The target is a YbaB/EbfC family DNA-binding protein from Nocardiopsaceae. Its binding site is made of helices and neighboring loops, with nonpolar side chains lying among polar groups. The binder is a miniprotein of 71 residues with two helices. All complexes here are modeled, and all outcomes are predicted from them rather than measured.

Target sequence: MPEQVEQALARLRTQMAEFAQANASLESATEEAVSKDRAVSAKVNAKGELVELKFPTQKYRQMAPAELSSAIKDVIERARNQMSAHVAQTLGRFAPEGVNMADAMNGRIDPTQMMGKLDLPFPMGTDVPGRSERPEAG

Starting binder sequence: SDREPAREFSLRHIGLNYPILAYYFENFLAEARRIQREQGSERAARAIPEGRELAQLFFRQIARDVAEALQ

Predicted complex (target, then binder):
Amino acid sequence: MPEQVEQALARLRTQMAEFAQANASLESATEEAVSKDRAVSAKVNAKGELVELKFPTQKYRQMAPAELSSAIKDVIERARNQMSAHVAQTLGRFAPEGVNMADAMNGRIDPTQMMGKLDLPFPMGTDVPGRSERPEAG
Amino acid sequence: SDREPAREFSLRHIGLNYPILAYYFENFLAEARRIQREQGSERAARAIPEGRELAQLFFRQIARDVAEALQ
Repeated sequence: MPEQVEQALARLRTQMAEFAQANASLESATEEAVSKDRAVSAKVNAKGELVELKFPTQKYRQMAPAELSSAIKDVIERARNQMSAHVAQTLGRFAPEGVNMADAMNGRIDPTQMMGKLDLPFPMGTDVPGRSERPEAG
Repeated sequence: SDREPAREFSLRHIGLNYPILAYYFENFLAEARRIQREQGSERAARAIPEGRELAQLFFRQIARDVAEALQ
């Protein structure tokens, strides 16, 4: 009956709009991590981009360059792990049954492998994300 | 060793959106095809491309986001 298919279309539209709104809420989301000694703090957005790096105390002045560099990398990684949890919590109610969003955000599930038999536009076979800039000597 | 963790994070986030939207579209498609098969509905036959066009608006945005993240 026409009403049944119109309800199916309306449901699809609603589901996609609600999911899009959940993603839109992440556009302003940030997560902040602070080192245990409070020498360094980092803030990242939902794309994992570093948006703020701070030295809340003067302890950085007493740190060797290698020590400071390691602390910075550690807090950035922690902030990204917190954002992974934030994204998973925000999008979790939309996940297909049996998909753990926390695992997917942490790289334990390959999103392209979930695409399976879907006959929809998606750039399959693209190299792994995160390799777009050429390696340089460190 | 030379990876860009932020880009990898972003693509992982974007990549998760595609399976979720595809899941919603597949559910719609299955329902519309069931109605078409069981009731011979001409409206259900025309609804399928309409639902696909709706879903494609969101998939095109995902494709653009992926392309930007790969730059």

Each mutant is made from and compared with the template, the best design so far, which is initially the starting binder. Swaps always refer to binder residues.

Problem: What does I20L, in the first helix, do?

Solution: Predicted affinity falls, so I20 stays. Isoleucine lies against target F19, F94, A95 and M101, while leucine keeps all but M101. The side chains are equal in size, which suggests that the position of the branch matters in this nonpolar pocket.

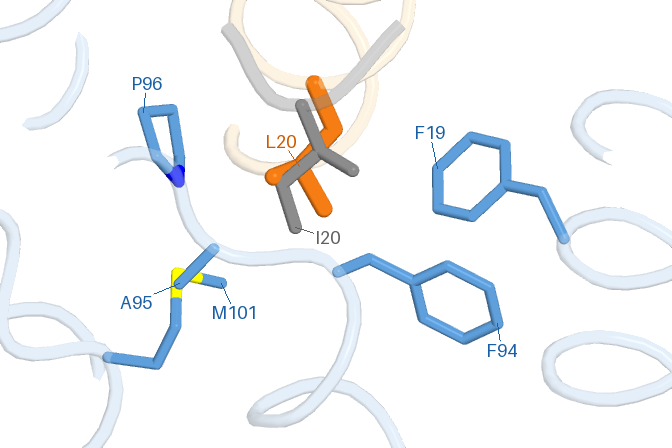
I20L is shown with the old side chain in gray, the new one in orange and target residues, including F19, F94 and M101, in blue. In every panel, a dashed line is a polar contact in that particular model; the description keeps to bonds found in a majority of the models.

Problem: How does a mutant with H13W in the first helix and V66W in the second fare?

Solution: Computed binding goes down, and neither swap is kept. Binder W13 reaches target L26 but gives up histidine's hydrogen bond to the backbone of target A46. Binder W66 meets target V128, and the binder shifts on the site. The lost bond or the added bulk could be responsible.

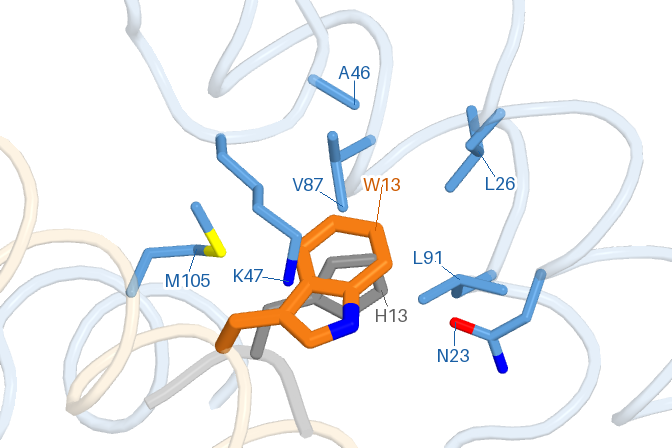
H13W is shown among target N23, L26, A46 and V87.

Problem: What follows from D2Y, in the opening loop, with L21V in the first helix?

Solution: Predicted affinity rises, and this mutant becomes the template. Binder Y2 only grazes target R80, while V21 keeps leucine's partners, target M16 and F19. Nearby, binder F9, H13 and L16 gain contact with target A46, L26 and L91, respectively. The smaller valine may let the helix settle closer, but neither swap can be credited alone.

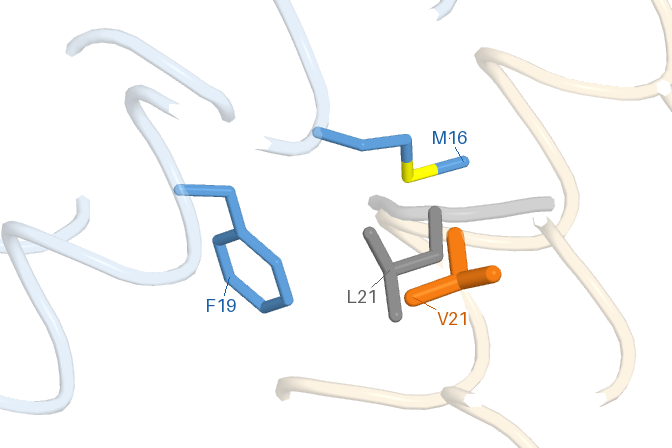
L21V is shown beside target M16 and F19.

Problem: What is the effect of P5A, near the start of the first helix?

Solution: Computed binding holds about steady, and the template keeps P5. Proline and alanine both just brush target R80, so this position seems peripheral. Binder Y2 gains contacts with target L50 and R80, without evident benefit.

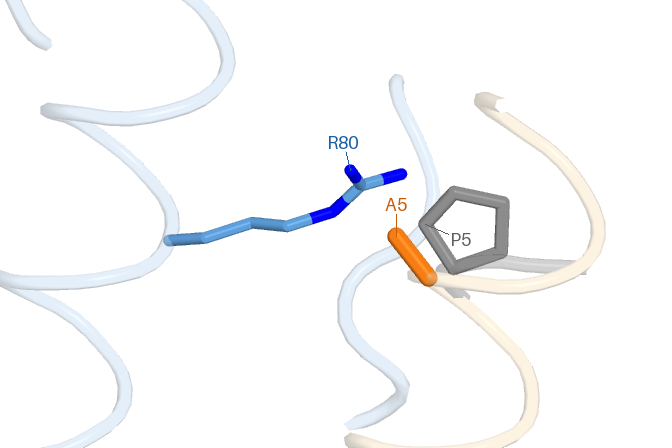
P5A is shown near target R80.

Problem: What happens with Y2D in the loop and L16A in the first helix?

Solution: The pair gives a predicted loss and is dropped. Binder D2 forms a salt bridge with target R80. However, where L16 spans target L91, M101 and M105, alanine reaches only M101. The new charge pair apparently cannot make up for the reduced nonpolar contact.

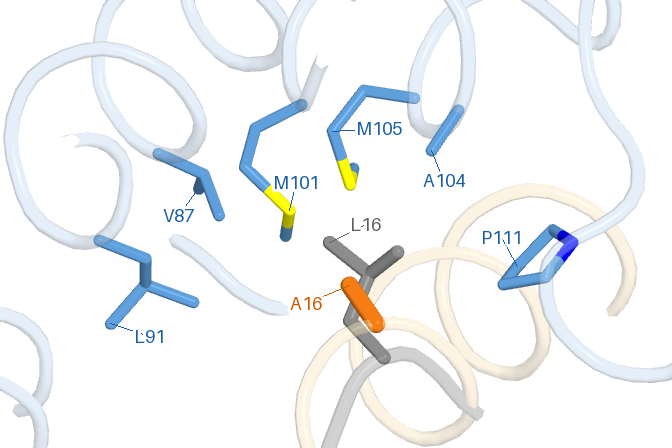
L16A is shown with target L91, M101 and M105.

Problem: What does L16A do by itself?

Solution: Predicted affinity falls, so L16 remains. Alanine hardly reaches target M101 and M105 and loses target L91. With binder Y2 unchanged, this swap alone is enough for a predicted loss, probably because a methyl group leaves the hydrophobic patch underfilled.

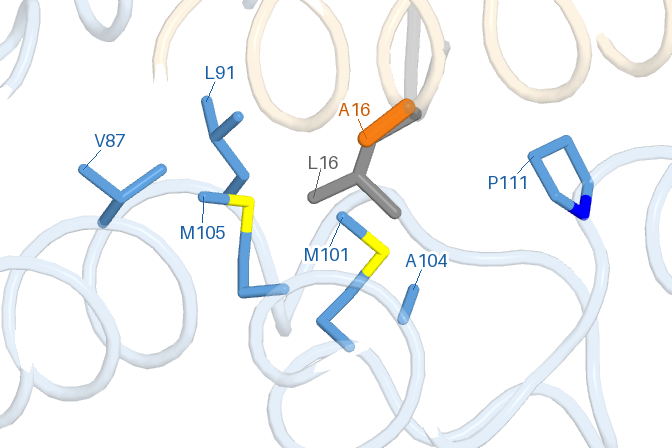
The lone L16A swap is shown amid target V87, L91, M101 and M105.

Problem: How does F59L, in the second helix, compare with the template?

Solution: Computed binding goes down, and F59 is retained. Both side chains touch target L120. Elsewhere, binder A22 and F25 gain target L118, while binder L54 loses target M16 and binder E50 loses its salt bridge to target R13. That bridge also disappears with the neutral P5A, so the contacts offer no clear explanation.

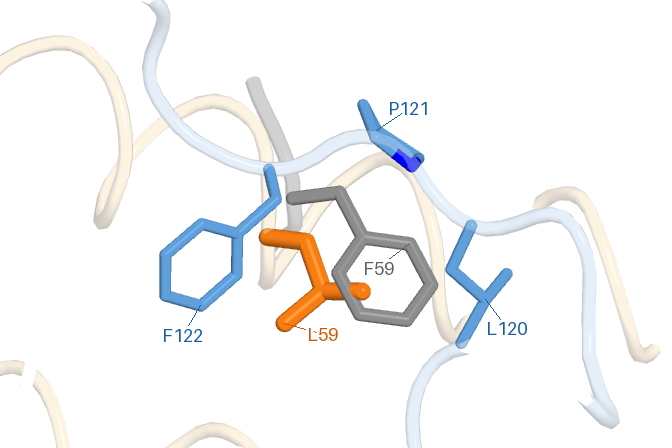
F59L is shown next to target L120, P121 and F122.

Problem: What comes of pairing A6Y with F9E in the first helix?

Solution: The result is a predicted loss, leaving the template as it is. Binder Y6 adds target K47 to alanine's contact with target E49. Binder F9 nestles among target A46, K47, G48, M83, S84 and M105, whereas glutamate merely skims A46. Binder H13 also loses its hydrogen bond to the target backbone. Trading a well-enclosed ring for a charge is the likelier cause, since carboxylates are costly to remove from water.

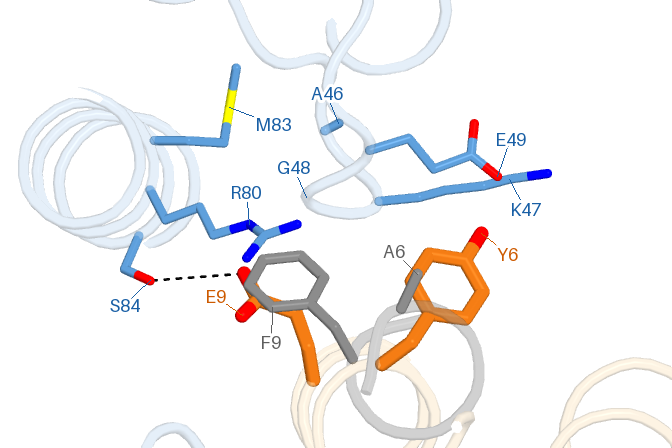
F9E and A6Y are shown with target A46, K47, E49, M83 and S84.

Problem: What does L16F do in the first helix?

Solution: Predicted affinity falls, and leucine stays. The ring keeps target L91 and M101, adds F19 and A95, and loses M105. The binder shifts, drawing its F9 away from target A46, G48 and M83. Taken with L16A, this suggests that position 16 suits a medium-sized nonpolar side chain.

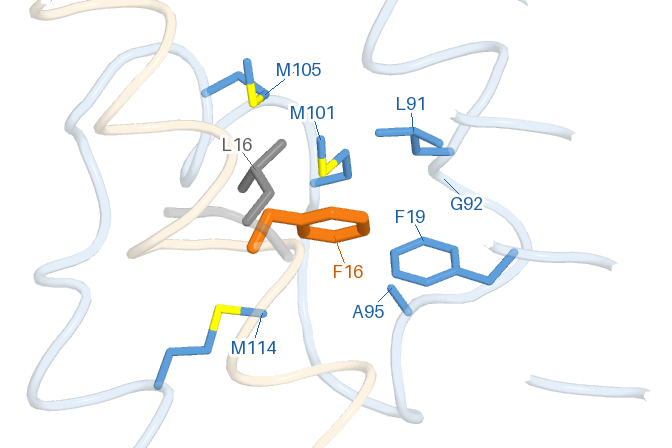
L16F is shown among target F19, L91, A95 and M101.

Problem: How do V21W in the first helix and F58W in the second fare together?

Solution: Computed binding goes down sharply, and both are discarded. Each tryptophan touches target M16, with W21 also reaching target P121 and W58 keeping target A20. Both positions lose target F19, and binder L16 loses target L91. Such large rings may be too bulky to share this face of the target helix, though their separate effects are unknown.

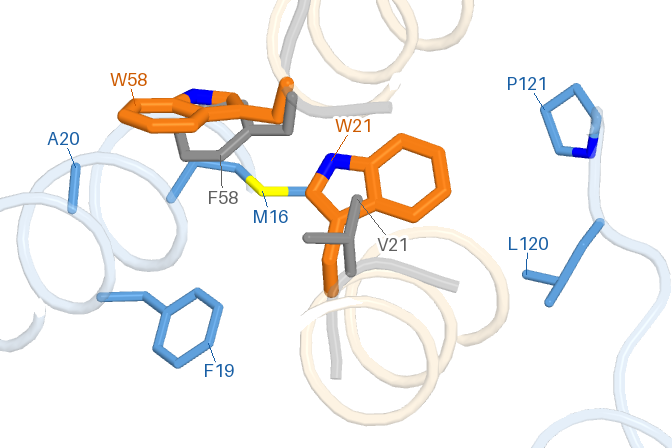
V21W and F58W are shown around target M16, F19, A20 and P121.

Problem: What is the outcome of Y24H with E26D, both in the first helix?

Solution: There is a predicted gain, and both swaps enter the template. Histidine preserves tyrosine's contact with target Q15 and its hydrogen bond to the backbone of target F94, but rests against target M16 instead of F94. Neither acid at binder position 26 has a steady target partner. Binder A22 and Q39 gain target L118 and M1, respectively, while binder N17 loses its hydrogen bond to target N23. These mixed changes do not single out a cause.

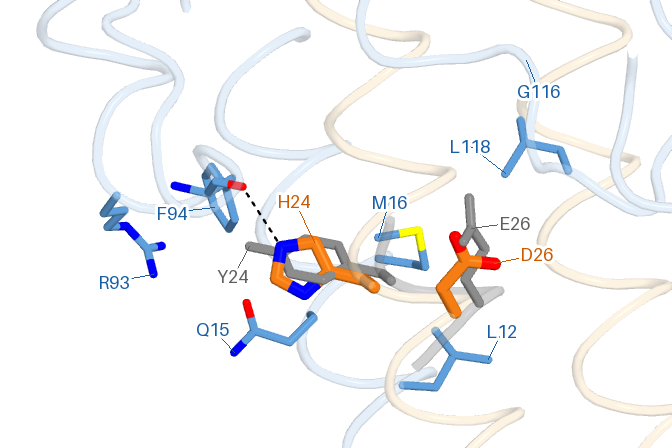
Y24H and E26D are shown with target Q15, M16, F94 and L118.

Problem: What about Y23V in the first helix with F59R in the second?

Solution: Predicted affinity is about the same, so neither is adopted. Valine keeps tyrosine's contact with target P96. Arginine still lies along target L120 and adds a hydrogen bond to the backbone of target D119, but binder V21 loses target M16 and F19. These changes may offset one another.

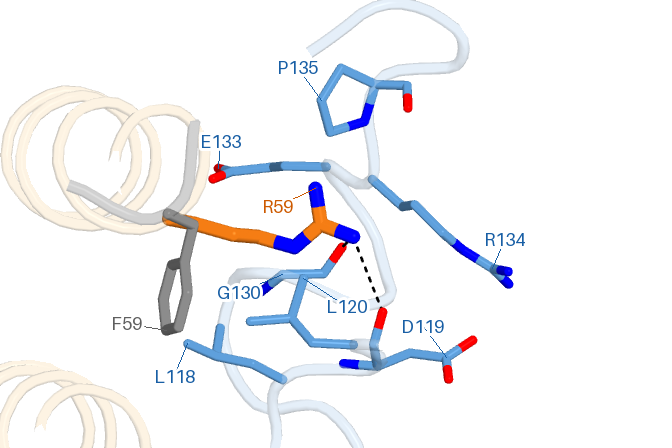
F59R is shown near target L118, D119 and L120.

Problem: What does P19I, midway along the first helix, do?

Solution: Computed binding goes up, and I19 joins the template. Proline touches target P111, whereas isoleucine meets target P96. Binder H13 and N17 gain hydrogen bonds to target N23, and binder F9 reaches target V87, although some contacts with target A46, L118 and L120 lapse. Proline lacks the backbone NH used in helical hydrogen bonds, so replacing it may improve the helix's fit while supplying a new nonpolar contact.

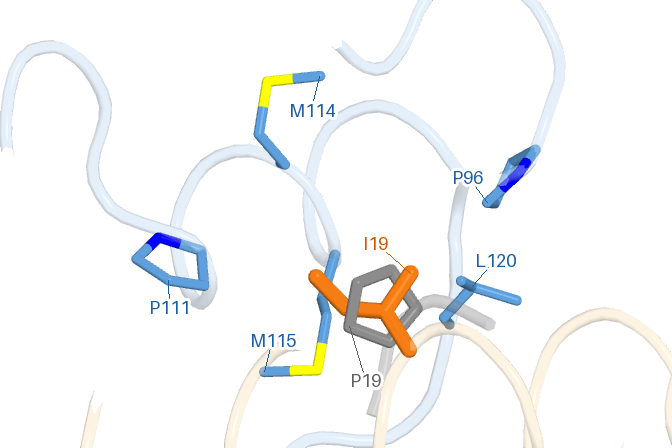
P19I is shown with target P96, P111 and M114.

Problem: How does the first helix respond to A6Q with I20F?

Solution: A large predicted loss follows, and the template stands. Glutamine keeps target E49, adds G48 and hydrogen-bonds to the K47 backbone. Phenylalanine keeps target F19 and F94 but exchanges L91 and M101 for Q15, while binder F9 loses target A46 and V87. I20L also loses target M101, so a poor fit at position 20 is plausible, though A6Q may contribute.

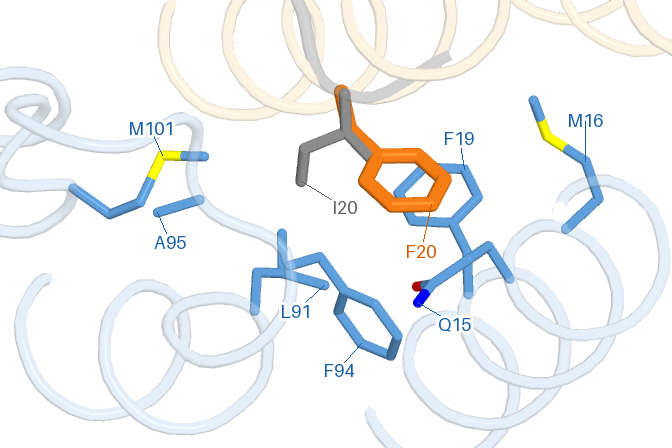
I20F is shown among target Q15, F19, L91, F94 and M101.

Problem: What results from S10A with H24Y in the first helix?

Solution: Computed binding is essentially level, and the template keeps S10 and H24. Serine and alanine both lie at the fringe of target K47. Tyrosine keeps target Q15 and leans on F94, losing M16 and the hydrogen bond to the F94 backbone. Either ring therefore seems acceptable, which cautions against crediting the earlier predicted gain to histidine alone.

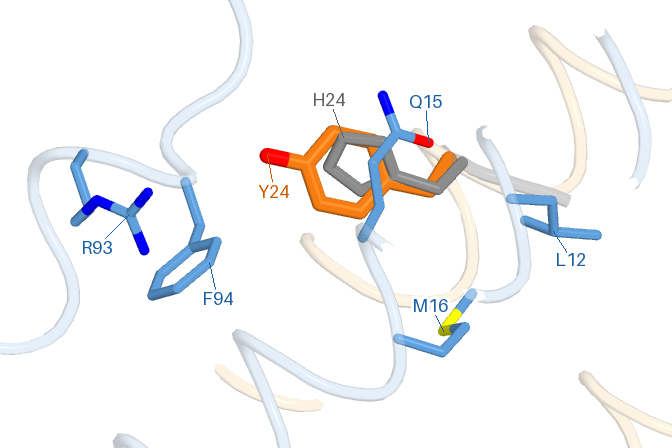
H24Y is shown beside target Q15, M16 and F94.

Problem: What is the effect of F28R, farther along the first helix?

Solution: Predicted affinity falls steeply, so F28 stays. Phenylalanine covers target A8, L9 and L12, and arginine loses L9. Binder F9 and V21 also lose target V87 and M16, respectively, and binder H13 loses its hydrogen bond to target N23. A charged group probably suits this nonpolar patch poorly and unsettles contacts along the helix.

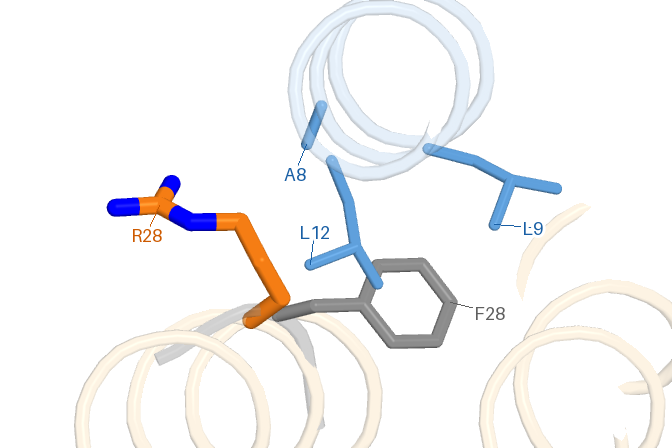
F28R is shown against target A8, L9 and L12.

Problem: How do Y2F in the loop and F58Y in the second helix fare?

Solution: Predicted affinity is roughly unchanged, and neither is carried forward. Neither ring at binder position 2 steadily touches the target. Binder Y58 keeps target M16 and F19 and adds a hydrogen bond to the M16 backbone, but loses target A20. The new bond may simply balance the lost contact and the cost of taking a hydroxyl out of water.

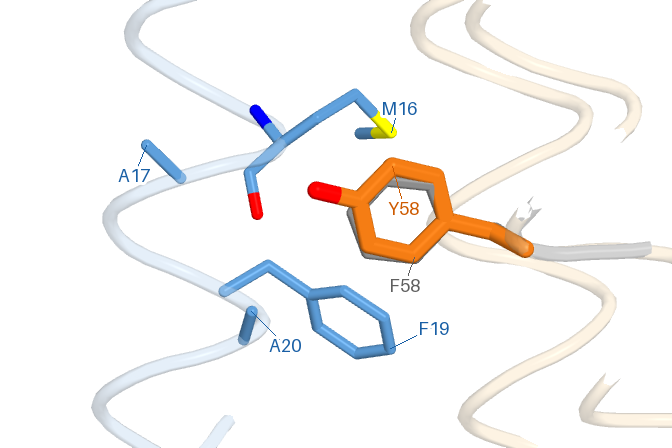
F58Y is shown with target M16, F19 and A20.

The best design overall is the template carrying D2Y, P19I, L21V, Y24H and E26D. It shows a large predicted gain over the start, and its interface is modeled with confidence.

Best binder sequence: SYREPAREFSLRHIGLNYIIVAYHFDNFLAEARRIQREQGSERAARAIPEGRELAQLFFRQIARDVAEALQ

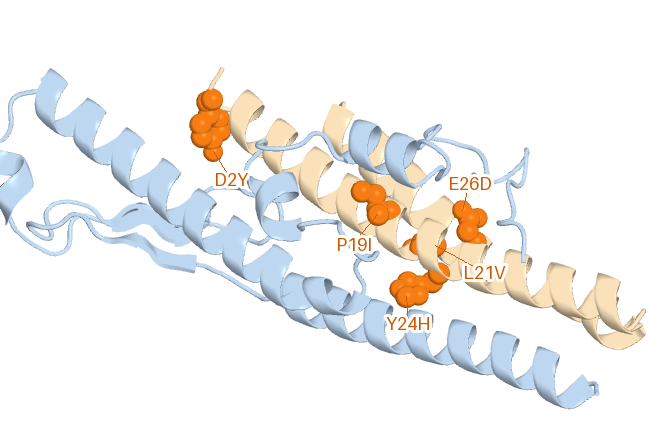
The whole final complex is shown with the target in pale blue, the binder in pale orange and side chains that differ from the start as orange spheres.

For this target, the predictions favor a closely fitted nonpolar face on the binder's first helix. Phenylalanine suits position 9, against target M83, V87, M105 and the A46 loop, and position 28, against target A8, L9 and L12. Between them, medium-sized L16 and branched I20 cover target L91 and M101, and isoleucine is preferred to proline at 19. Compact V21 and the second helix's F58 share target M16 and F19.

Polar groups complete the modeled interface. Binder H13 and N17 hydrogen-bond to target N23, and binder R12, H13 and H24 to the target backbone, while binder E31 and R43 form salt bridges with target R11 and E6. Binder positions 5, 10, 23 and 24 appear to tolerate the alternatives tried, as does 58 with tyrosine.

The predictions argue against charge at binder positions 9 and 28, shrinking or enlarging 16, reshaping 20, and paired tryptophans at 21 and 58 or at 13 and 66. They favor preserving the nonpolar fit over adding a hydrogen bond or salt bridge at its expense.